Learning the Interface Between an Antibody Fv and a Cupin Protein

The surface this antibody Fv covers is a patchwork of loops and strands, with hydrophobic side chains scattered among charged ones. It belongs to a cupin type-2 domain-containing protein from the TACK group. All structures and binding changes here come from computation, and none has been measured.

Target sequence: MIVRRIGNYKPFTTVDGCRIVEVIGMKTTKTKDVSVAYATVKPKQKTLTHNHEFVEVYVILKGRGVMYIDSESKPVKKGDNILIPAKKWHCIENTGKTNLKIMCICTPAFSKEKTKLRNL

Starting binder: VH: QVQLVQSGPEVKKPGASVKVSCKASGYDFDNLFISWVRQAPGQGLEWLGWILDYYSKTNYAQKFQGRVTMTTDTSTSTASMELRSLRSDDTAVYYCARASLHLIQGPRPHYTASSDPWGQGTLVTVSS VL: DIQMTQSPVSLSASVGDRVTITCRASQSISKYLNWYQQKPGRAPKLLIYYASRLQTGGPSRFSGRGSETEFSLTISSLQPEDFATYYCQQNLNFKYTFGQGTKLEIK

Predicted starting complex, target first:
Amino acid sequence: MIVRRIGNYKPFTTVDGCRIVEVIGMKTTKTKDVSVAYATVKPKQKTLTHNHEFVEVYVILKGRGVMYIDSESKPVKKGDNILIPAKKWHCIENTGKTNLKIMCICTPAFSKEKTKLRNL
Amino acid sequence: QVQLVQSGPEVKKPGASVKVSCKASGYDFDNLFISWVRQAPGQGLEWLGWILDYYSKTNYAQKFQGRVTMTTDTSTSTASMELRSLRSDDTAVYYCARASLHLIQGPRPHYTASSDPWGQGTLVTVSS
Amino acid sequence: DIQMTQSPVSLSASVGDRVTITCRASQSISKYLNWYQQKPGRAPKLLIYYASRLQTGGPSRFSGRGSETEFSLTISSLQPEDFATYYCQQNLNFKYTFGQGTKLEIK
Repeated sequence: MIVRRIGNYKPFTTVDGCRIVEVIGMKTTKTKDVSVAYATVKPKQKTLTHNHEFVEVYVILKGRGVMYIDSESKPVKKGDNILIPAKKWHCIENTGKTNLKIMCICTPAFSKEKTKLRNL
Repeated sequence: QVQLVQSGPEVKKPGASVKVSCKASGYDFDNLFISWVRQAPGQGLEWLGWILDYYSKTNYAQKFQGRVTMTTDTSTSTASMELRSLRSDDTAVYYCARASLHLIQGPRPHYTASSDPWGQGTLVTVSS
Repeated sequence: DIQMTQSPVSLSASVGDRVTITCRASQSISKYLNWYQQKPGRAPKLLIYYASRLQTGGPSRFSGRGSETEFSLTISSLQPEDFATYYCQQNLNFKYTFGQGTKLEIK
């Protein structure tokens, strides 16, 4: 049995200012079929727009924002679950005054090699 | 406060290679996004490329494709640029600069980039 | 590649003067344009990003404007420390091109 607690791992901060910690996945548990990570987006920040060859789900744990998938956008808040189909350009913006906290689930597991950044 | 400190001056002969290093301190991200720019004596600024280490992405200016390699070492927070097959017109001050992302708010927010801060520069002299 | 053309190449002005430097792109770059100041023997310093946004801590006498292909940098009242070379730089799609520079000298 593998139990991973988010408070026990140091998050890293990406160039867009988002803090991310993987708890299950290729870098941590060597799990290929699924990954679970926790992301924090500060007020007036957003994630870089990117595209994965895999499916992703965002679960909004705290705060509110706007989710962008291709040409669509929608307000999101605590309790919302967002399905991001493979190969869709997406990002999420924090429009609130507090941290936006998200659990990110990828299947298969997150891979930076299967991720494209828009215009980068 | 972010600071970029570059390696010291280099003197090279035509046909050789040079590697200039750039050590970041106070960097507010756990991965590097570094742009490289040179300036020949009395001339303007010329972009060579950038490296974003987390995604193993590089983007080189067309003029330098095939002659330039950019790398990072995250354990030392150091970016490096190697320019091969040097010619006398490669004599220049070589700068590293942090590539900074700026969020542009609006109905569809997006990023733009700038270079700030810059390292102190490294003079590379190529002479026979 | 996108070509950036600055004018003038150089100009002389007095403290207190209002000056404007222009930058033209060979194709539309939206507002993806930055301005840098460089003093002799020094590294460049960011002044303006996204055509018109003053970098934090920058003097309010500097302003930028423009979009698409035509851009300008204006200094409303020159100070002694403003005598330098100014570069525009496009960054559409994160590929960079600098203008050739404009040298601003004391008259």

Numbering runs sequentially along each chain, without an antibody numbering scheme. Binder residues are marked VH or VL, and unmarked residues belong to the target. Each design is built on and compared with the best so far, the incumbent.

What do VH N31D and Y111F do to the starting binder? VH Asn31 in CDR-H1 only grazes target residues Phe12 to Val15. VH Tyr111 in CDR-H3 rests against Asp16, Lys46 and Leu48 and hydrogen-bonds to the Lys46 backbone.

Result: A predicted gain, and both substitutions carry forward. VH Asp31 settles against Phe12, Thr14 and Val15 and forms a backbone hydrogen bond with Thr13. VH Phe111 gives up the hydrogen bond but contacts Lys46, Thr47 and Leu48. A closer fit at either site could be responsible.

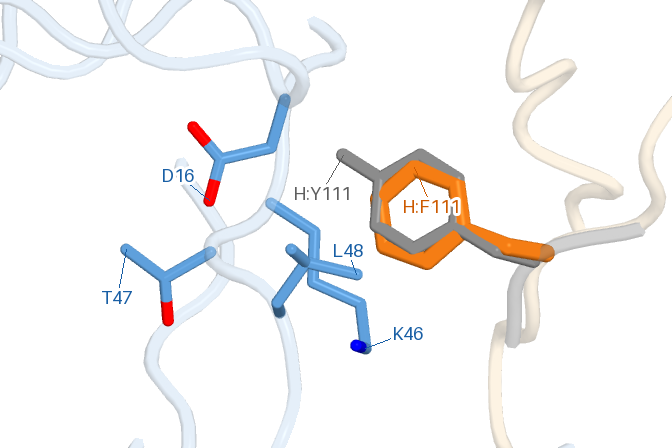
VH Y111F, with the old side chain gray, the new one orange, and target Asp16, Lys46, Thr47 and Leu48 blue. These views use one predicted model apiece and draw its polar contacts as dashes; the description keeps to bonds found in a majority of the models.

How do VH F33I, L52M, R108N and F111Y fare? VH Phe33 brushes Val15, VH Leu52 leans on it, and VH Arg108 contacts Tyr68 and the Asp70 backbone. VH Phe111 covers Lys46 to Leu48.

Result: The design is far inferior by the score. VH Ile33 and Met52 both reach Val15, and the tyrosine regains its hydrogen bond. However, VH Asn108 holds nothing steadily and VH Asp31 loses its bond to Thr13, which may outweigh the added packing.

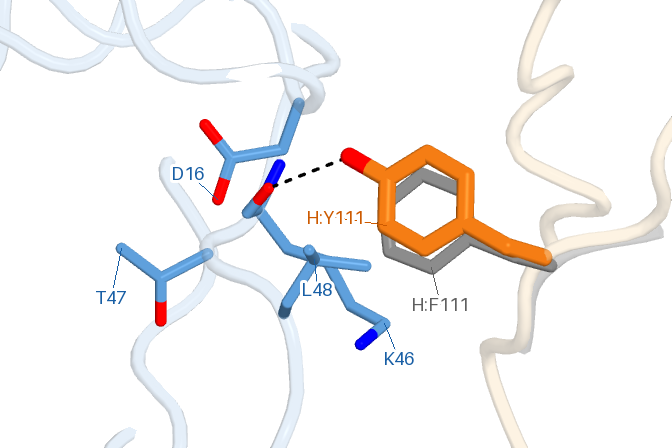
VH F111Y beside target Asp16, Lys46, Thr47 and Leu48.

What follows from VH Y55T and P109E? VH Tyr55 in CDR-H2 lies against Thr115 and Leu117, and VH Pro109 against Lys46, Tyr68 and Glu93.

Result: A large predicted loss. The binder cannot be placed reliably, so no contacts explain it. Removing an aromatic ring and putting an acid near Glu93 are both plausible costs.

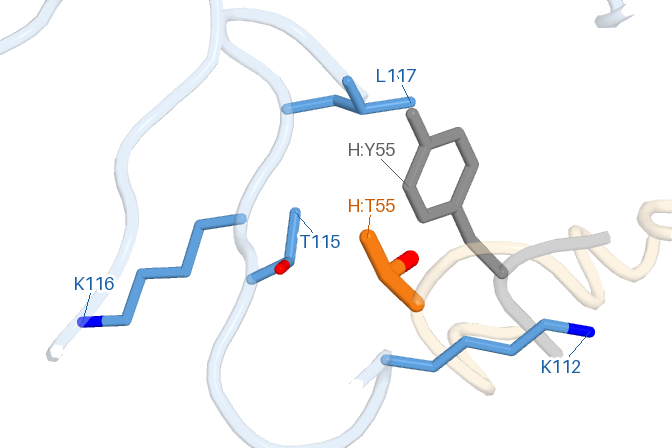
VH Y55T with target Lys112, Thr115, Lys116 and Leu117.

How does the interface take VH D30S and F111W? VH Asp30 touches Phe12 and hydrogen-bonds to the Thr13 backbone, while VH Phe111 spans Lys46 to Leu48.

Result: This pair is inferior by the score. Serine keeps the Phe12 contact without the hydrogen bonds. Tryptophan meets Asp16, Lys46 and Leu48, while VH Pro109 leaves Glu93, perhaps because the larger ring nudges the loop.

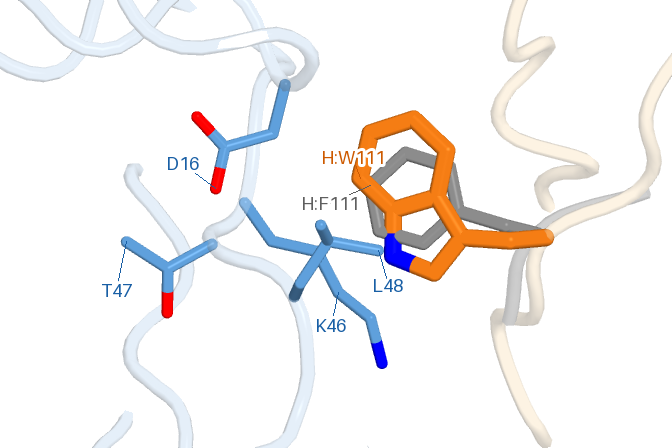
VH F111W among target Asp16, Lys46, Thr47 and Leu48.

What about VH Y54V with P109G? VH Tyr54 sits against Phe12 and Phe110 and has a backbone hydrogen bond to Lys112. VH Pro109 touches Lys46, Tyr68 and Glu93.

Result: The predicted loss is large. Valine merely skims Lys112, and glycine trades the proline's packing for a backbone bond to Lys46. Some contacts appear elsewhere, but VH Asp30 and Asp31 lose their backbone pairing with Thr13. Lost aromatic packing and a looser CDR-H3 may both contribute.

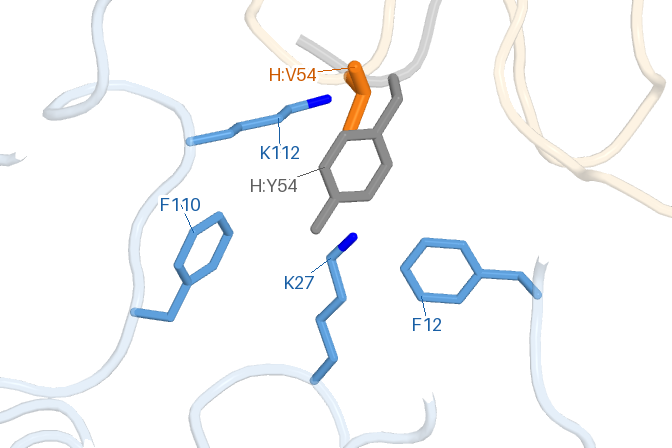
VH Y54V near target Phe12, Lys27, Phe110 and Lys112.

What happens with VH D30K, D31E, L103D and P109T? The two aspartates hold the Phe12 to Val15 stretch, VH Leu103 touches Gln45 and Lys46, and the proline meets Lys46, Tyr68 and Glu93.

Result: A predicted loss. VH Asp103 forms a salt bridge with Lys46, VH Thr109 bonds to Thr49, and VH Glu31 adds a bond to the Val15 backbone. Yet VH Lys30 makes no bonds to Thr13, and VH Tyr54 loses its bond to Lys112. The new polar contacts apparently fail to compensate.

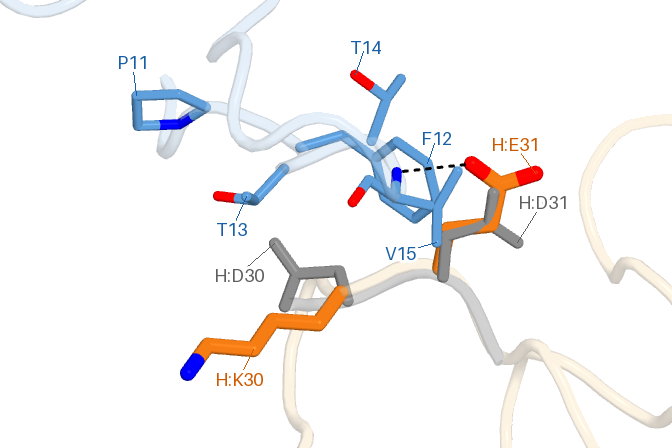
VH D31E and D30K along target Pro11 to Val15.

Where do VH Y54L and L101P lead? VH Tyr54 contacts Phe12, Phe110 and Lys112, and VH Leu101 in CDR-H3 bridges Val15 and Leu48.

Result: By the score, the design is far inferior, and it has no dependable modelled placement. Leucine may be a poor stand-in for the flat ring, or proline may distort CDR-H3 while removing a hydrophobic bridge.

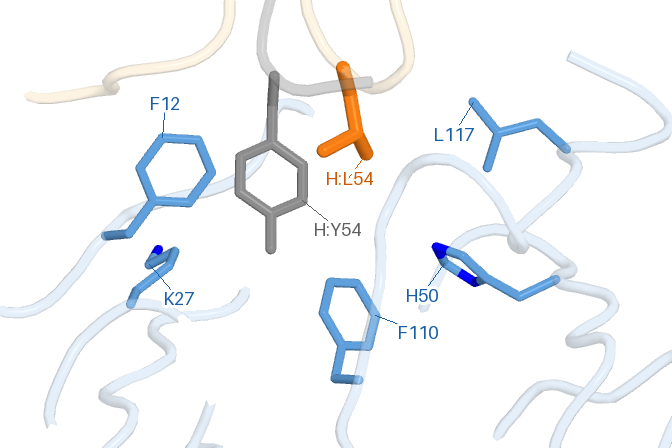
VH Y54L with target Phe12, Lys27, His50, Phe110 and Leu117.

How do VH D28T, D31N, Q105P and F111Y compare with the incumbent? VH Asp28 grazes Thr13, and VH Gln105 grazes Lys44 and Glu93. VH Asp31 lies along Phe12 to Val15, and VH Phe111 along Lys46 to Leu48.

Result: They bring a predicted loss. VH Asn31 keeps only Phe12, the tyrosine resumes its original contacts, and the threonine and proline touch little or nothing. Undoing both earlier substitutions is a likely cause.

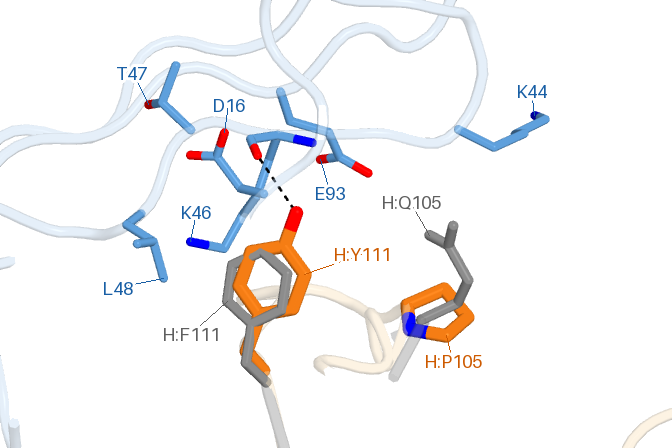
VH F111Y and Q105P near target Asp16, Lys44, Lys46, Leu48 and Glu93.

What comes of VH D31E, L103I and F111D with VL Y32R? VH Asp31 pairs with the Thr13 backbone, VH Leu103 and Phe111 both lean on Lys46 and its neighbours, and VL Tyr32 has no lasting target contact.

Result: The combination is inferior by the score. VH Glu31 bonds to Val15 instead of Thr13, VH Ile103 preserves the leucine's contacts, and VL Arg32 stays unengaged. VH Asp111 forms a salt bridge with Lys46, which seems a poor exchange for the ring's packing.

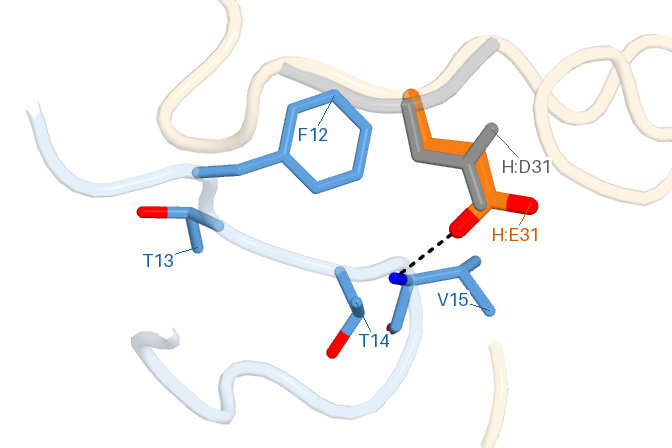
VH D31E beside target Phe12, Thr13, Thr14 and Val15.

What if VH takes D30L and F111I? The aspartate touches Phe12 and bonds to Thr13, and the phenylalanine covers Lys46 to Leu48.

Result: A large predicted loss follows, with no trustworthy complex to inspect. Leucine cannot make side-chain hydrogen bonds, and branched isoleucine may cover the patch less well than a ring.

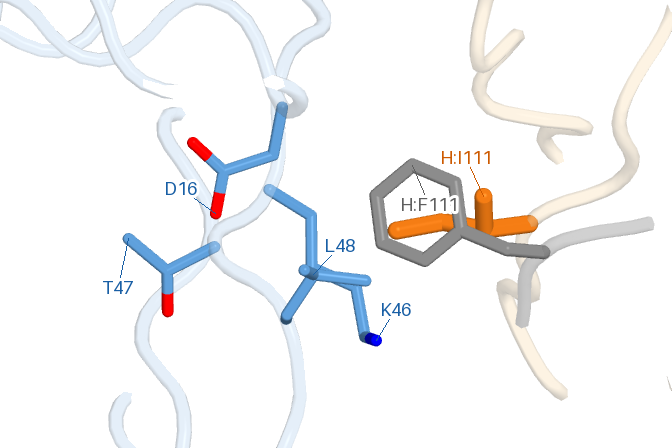
VH F111I with target Asp16, Lys46, Thr47 and Leu48.

How do VH D31G, A99E, P109K and S114T fare? VH Asp31 lies along Phe12 to Val15, and VH Pro109 touches Lys46, Tyr68 and Glu93. VH Ala99 and Ser114 make no persistent target contact.

Result: The design is superior by the score and becomes the incumbent. VH Lys109 forms a salt bridge with Glu93, while the other three new residues stay off the target. VH Phe33 now presses on Val15 and VH Phe111 reaches Asp16, though VH Tyr54 loses its Lys112 bond. Charge pairing is an appealing explanation, since glutamate at VH position 109 accompanies a large loss, but no design isolates it. The contacts of VH Asp31 appear dispensable here.

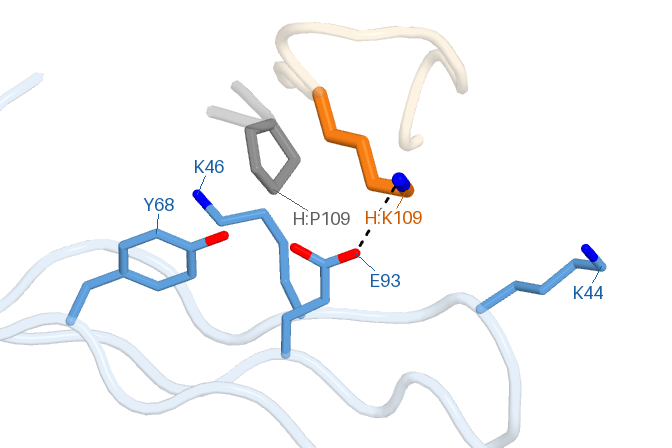
VH P109K near target Lys44, Lys46, Tyr68 and Glu93.

What is the effect of VH L101P and F111L? VH Leu101 touches Val15 and Leu48, and VH Phe111 touches Asp16 and Lys46 to Leu48.

Result: The score rates this design far inferior, and its position on the target is uncertain. Both designs with VH Pro101 end this way, suggesting that proline is unwelcome there, although each also removes an aromatic ring.

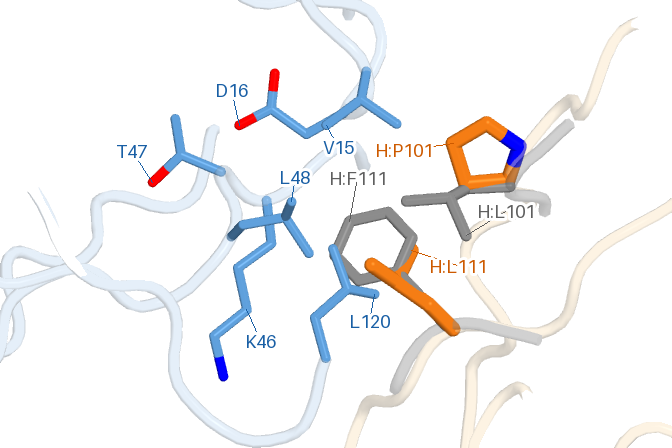
VH F111L and L101P with target Val15, Asp16, Lys46, Leu48 and Leu120.

What do VH D30E and VL F94L offer? VH Asp30 now just rests on Phe12, and VL Phe94 in CDR-L3 contacts the target's terminal Asn119 and Leu120.

Result: A predicted loss. VH Glu30 keeps Phe12 and adds a backbone bond with Thr13, but VL Leu94 retains only Leu120. Reduced coverage of the target's tail may be the greater effect.

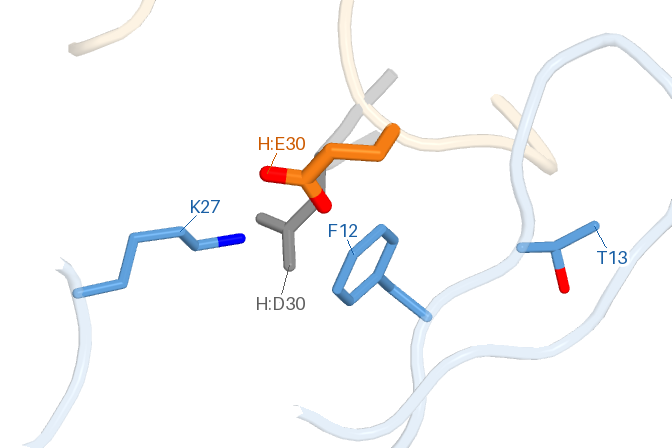
VH D30E beside target Phe12, Thr13 and Lys27.

What changes with VH D28S, K57Q and Q105P? VH Asp28 and Lys57 have no stable partner on the target, while VH Gln105 bonds to the Lys44 backbone.

Result: A predicted gain, and all three substitutions join the incumbent. The binder shifts, and VH Gln57 in CDR-H2 touches and hydrogen-bonds to Thr115. The serine and proline stay clear of the target. VH Trp50 moves from Leu120 to Thr115 and Leu117, which VH Tyr55 vacates. A neutral amide may suit this lysine-rich target segment better than another lysine, though the other substitutions could share the credit.

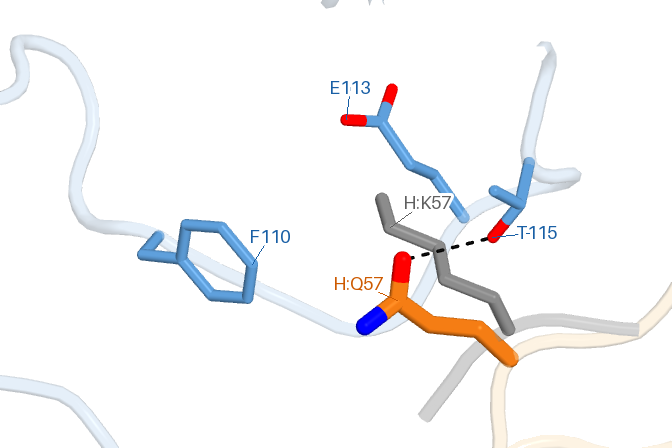
VH K57Q near target Phe110, Glu113 and Thr115, with the old binder laid onto the new pose.

How do VH Y55D and N59W combine with VL Y32L and N91L? VH Tyr55 now bonds to Glu22 and lies against Lys27, Phe110 and Ser111, and VH Asn59 skims Thr115. VL Tyr32 touches Asn119, to which VL Asn91 makes a backbone bond.

Result: Together they are inferior by the score. VH Asp55 forms a salt bridge with Lys27 but lacks the Glu22 bond, VH Trp59 finds no partner, and both VL leucines keep Asn119. VH Thr58 loses its backbone pairing with Thr115. That disturbance, or an acid near Glu22, may explain the loss.

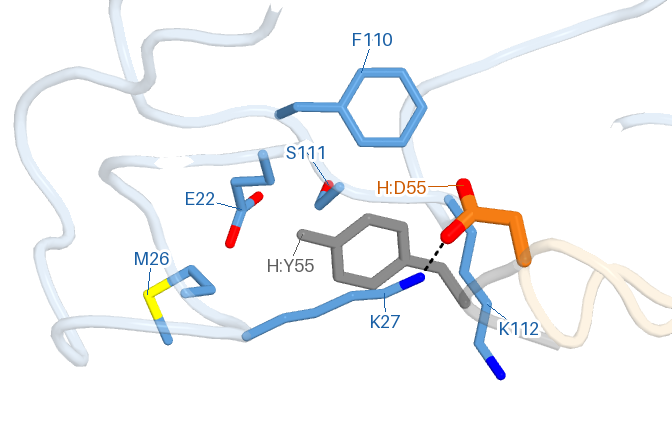
VH Y55D among target Glu22, Lys27, Phe110, Ser111 and Lys112.

What do VH Q57K, R108P, F111Y and T114S produce? VH Gln57 bonds to Thr115, and VH Arg108 holds Tyr68 and Leu120. VH Phe111 contacts Asp16, Lys46 and Leu48 while its backbone bonds to Asn119. VH Thr114 stays off the target.

Result: A large predicted loss, with the binder repositioned. VH Lys57 only brushes Leu120, VH Pro108 and Ser114 engage nothing, and VH Tyr111 bonds to Lys46 instead of Asn119. VH Trp50 returns to Leu120. Releasing several holds on the tail at once is the likely cost.

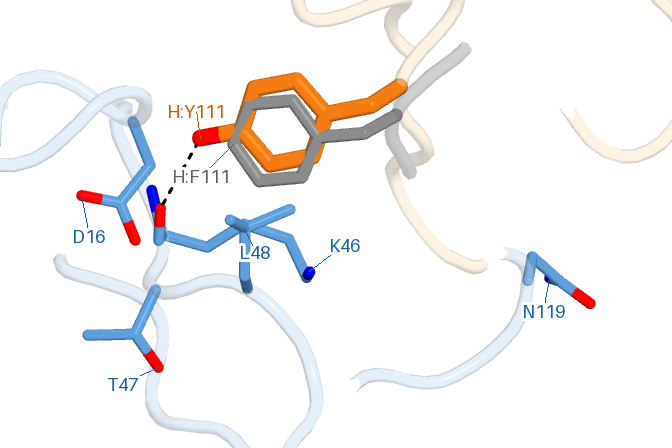
VH F111Y with target Asp16, Lys46, Thr47, Leu48 and Asn119.

What about VH T112L with VL N93I? VH Thr112 grazes Asn119, while VL Asn93 rests on Arg118 and makes a backbone bond to Asn119.

Result: This design is far inferior by the score. Neither new residue keeps a target contact, and the binder shifts, separating VH Asp30 from Thr13 and VH Trp50 from Thr115. Greasy side chains probably suit this polar part of the tail poorly.

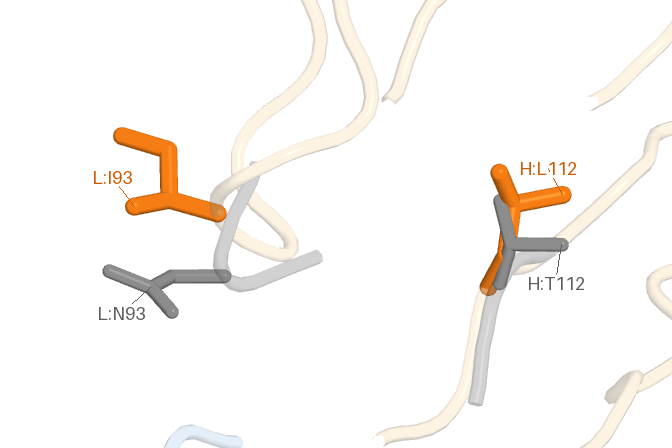
VL N93I and VH T112L, with the old binder laid onto the new pose and no target residue near enough to draw.

The best design overall carries VH D28S, N31G, K57Q, A99E, Q105P, P109K, Y111F and S114T, with VL unchanged. It is far superior to the start by the score, and its interface is predicted with confidence.

Final binder: VH: QVQLVQSGPEVKKPGASVKVSCKASGYSFDGLFISWVRQAPGQGLEWLGWILDYYSQTNYAQKFQGRVTMTTDTSTSTASMELRSLRSDDTAVYYCARESLHLIPGPRKHFTATSDPWGQGTLVTVSS VL: DIQMTQSPVSLSASVGDRVTITCRASQSISKYLNWYQQKPGRAPKLLIYYASRLQTGGPSRFSGRGSETEFSLTISSLQPEDFATYYCQQNLNFKYTFGQGTKLEIK

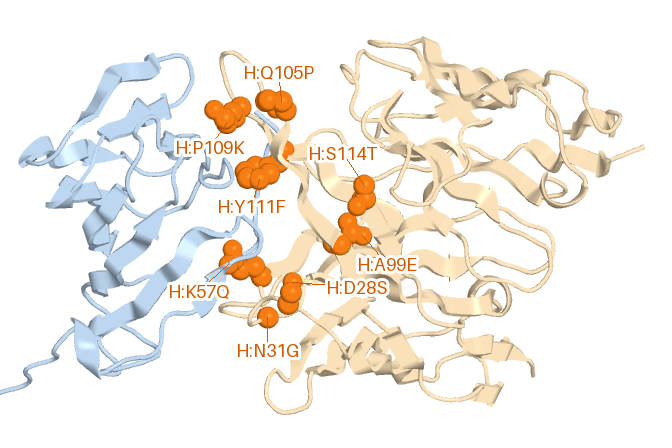
The final complex, with the target pale blue, the binder pale orange, and side chains that differ from the start as orange spheres.

Because the substitutions come in groups, preferences at single positions remain inferences. The predictions favor a hydrophobic centre: phenylalanine at VH 111 against Asp16, Lys46 and Leu48, leucine at VH 101 across Val15 and Leu48, and tyrosine at VH 54 against Phe12 and Phe110. Around it they favor matched polar groups, with VH Asp30 at Thr13, VH Tyr55 at Glu22, VH Gln57 at Thr115 and VH Lys109 at Glu93. The target's tail is held by aromatic VH Trp50 and VL Phe94, together with VH Arg108 and VL Asn93.

They disfavor replacing those rings with aliphatic or acidic side chains, even for a new salt bridge. Also best avoided are tyrosine or tryptophan at VH 111, proline at VH 101 or 108, an acid facing Glu93, and hydrophobic replacements for VH Thr112 and VL Asn93 together.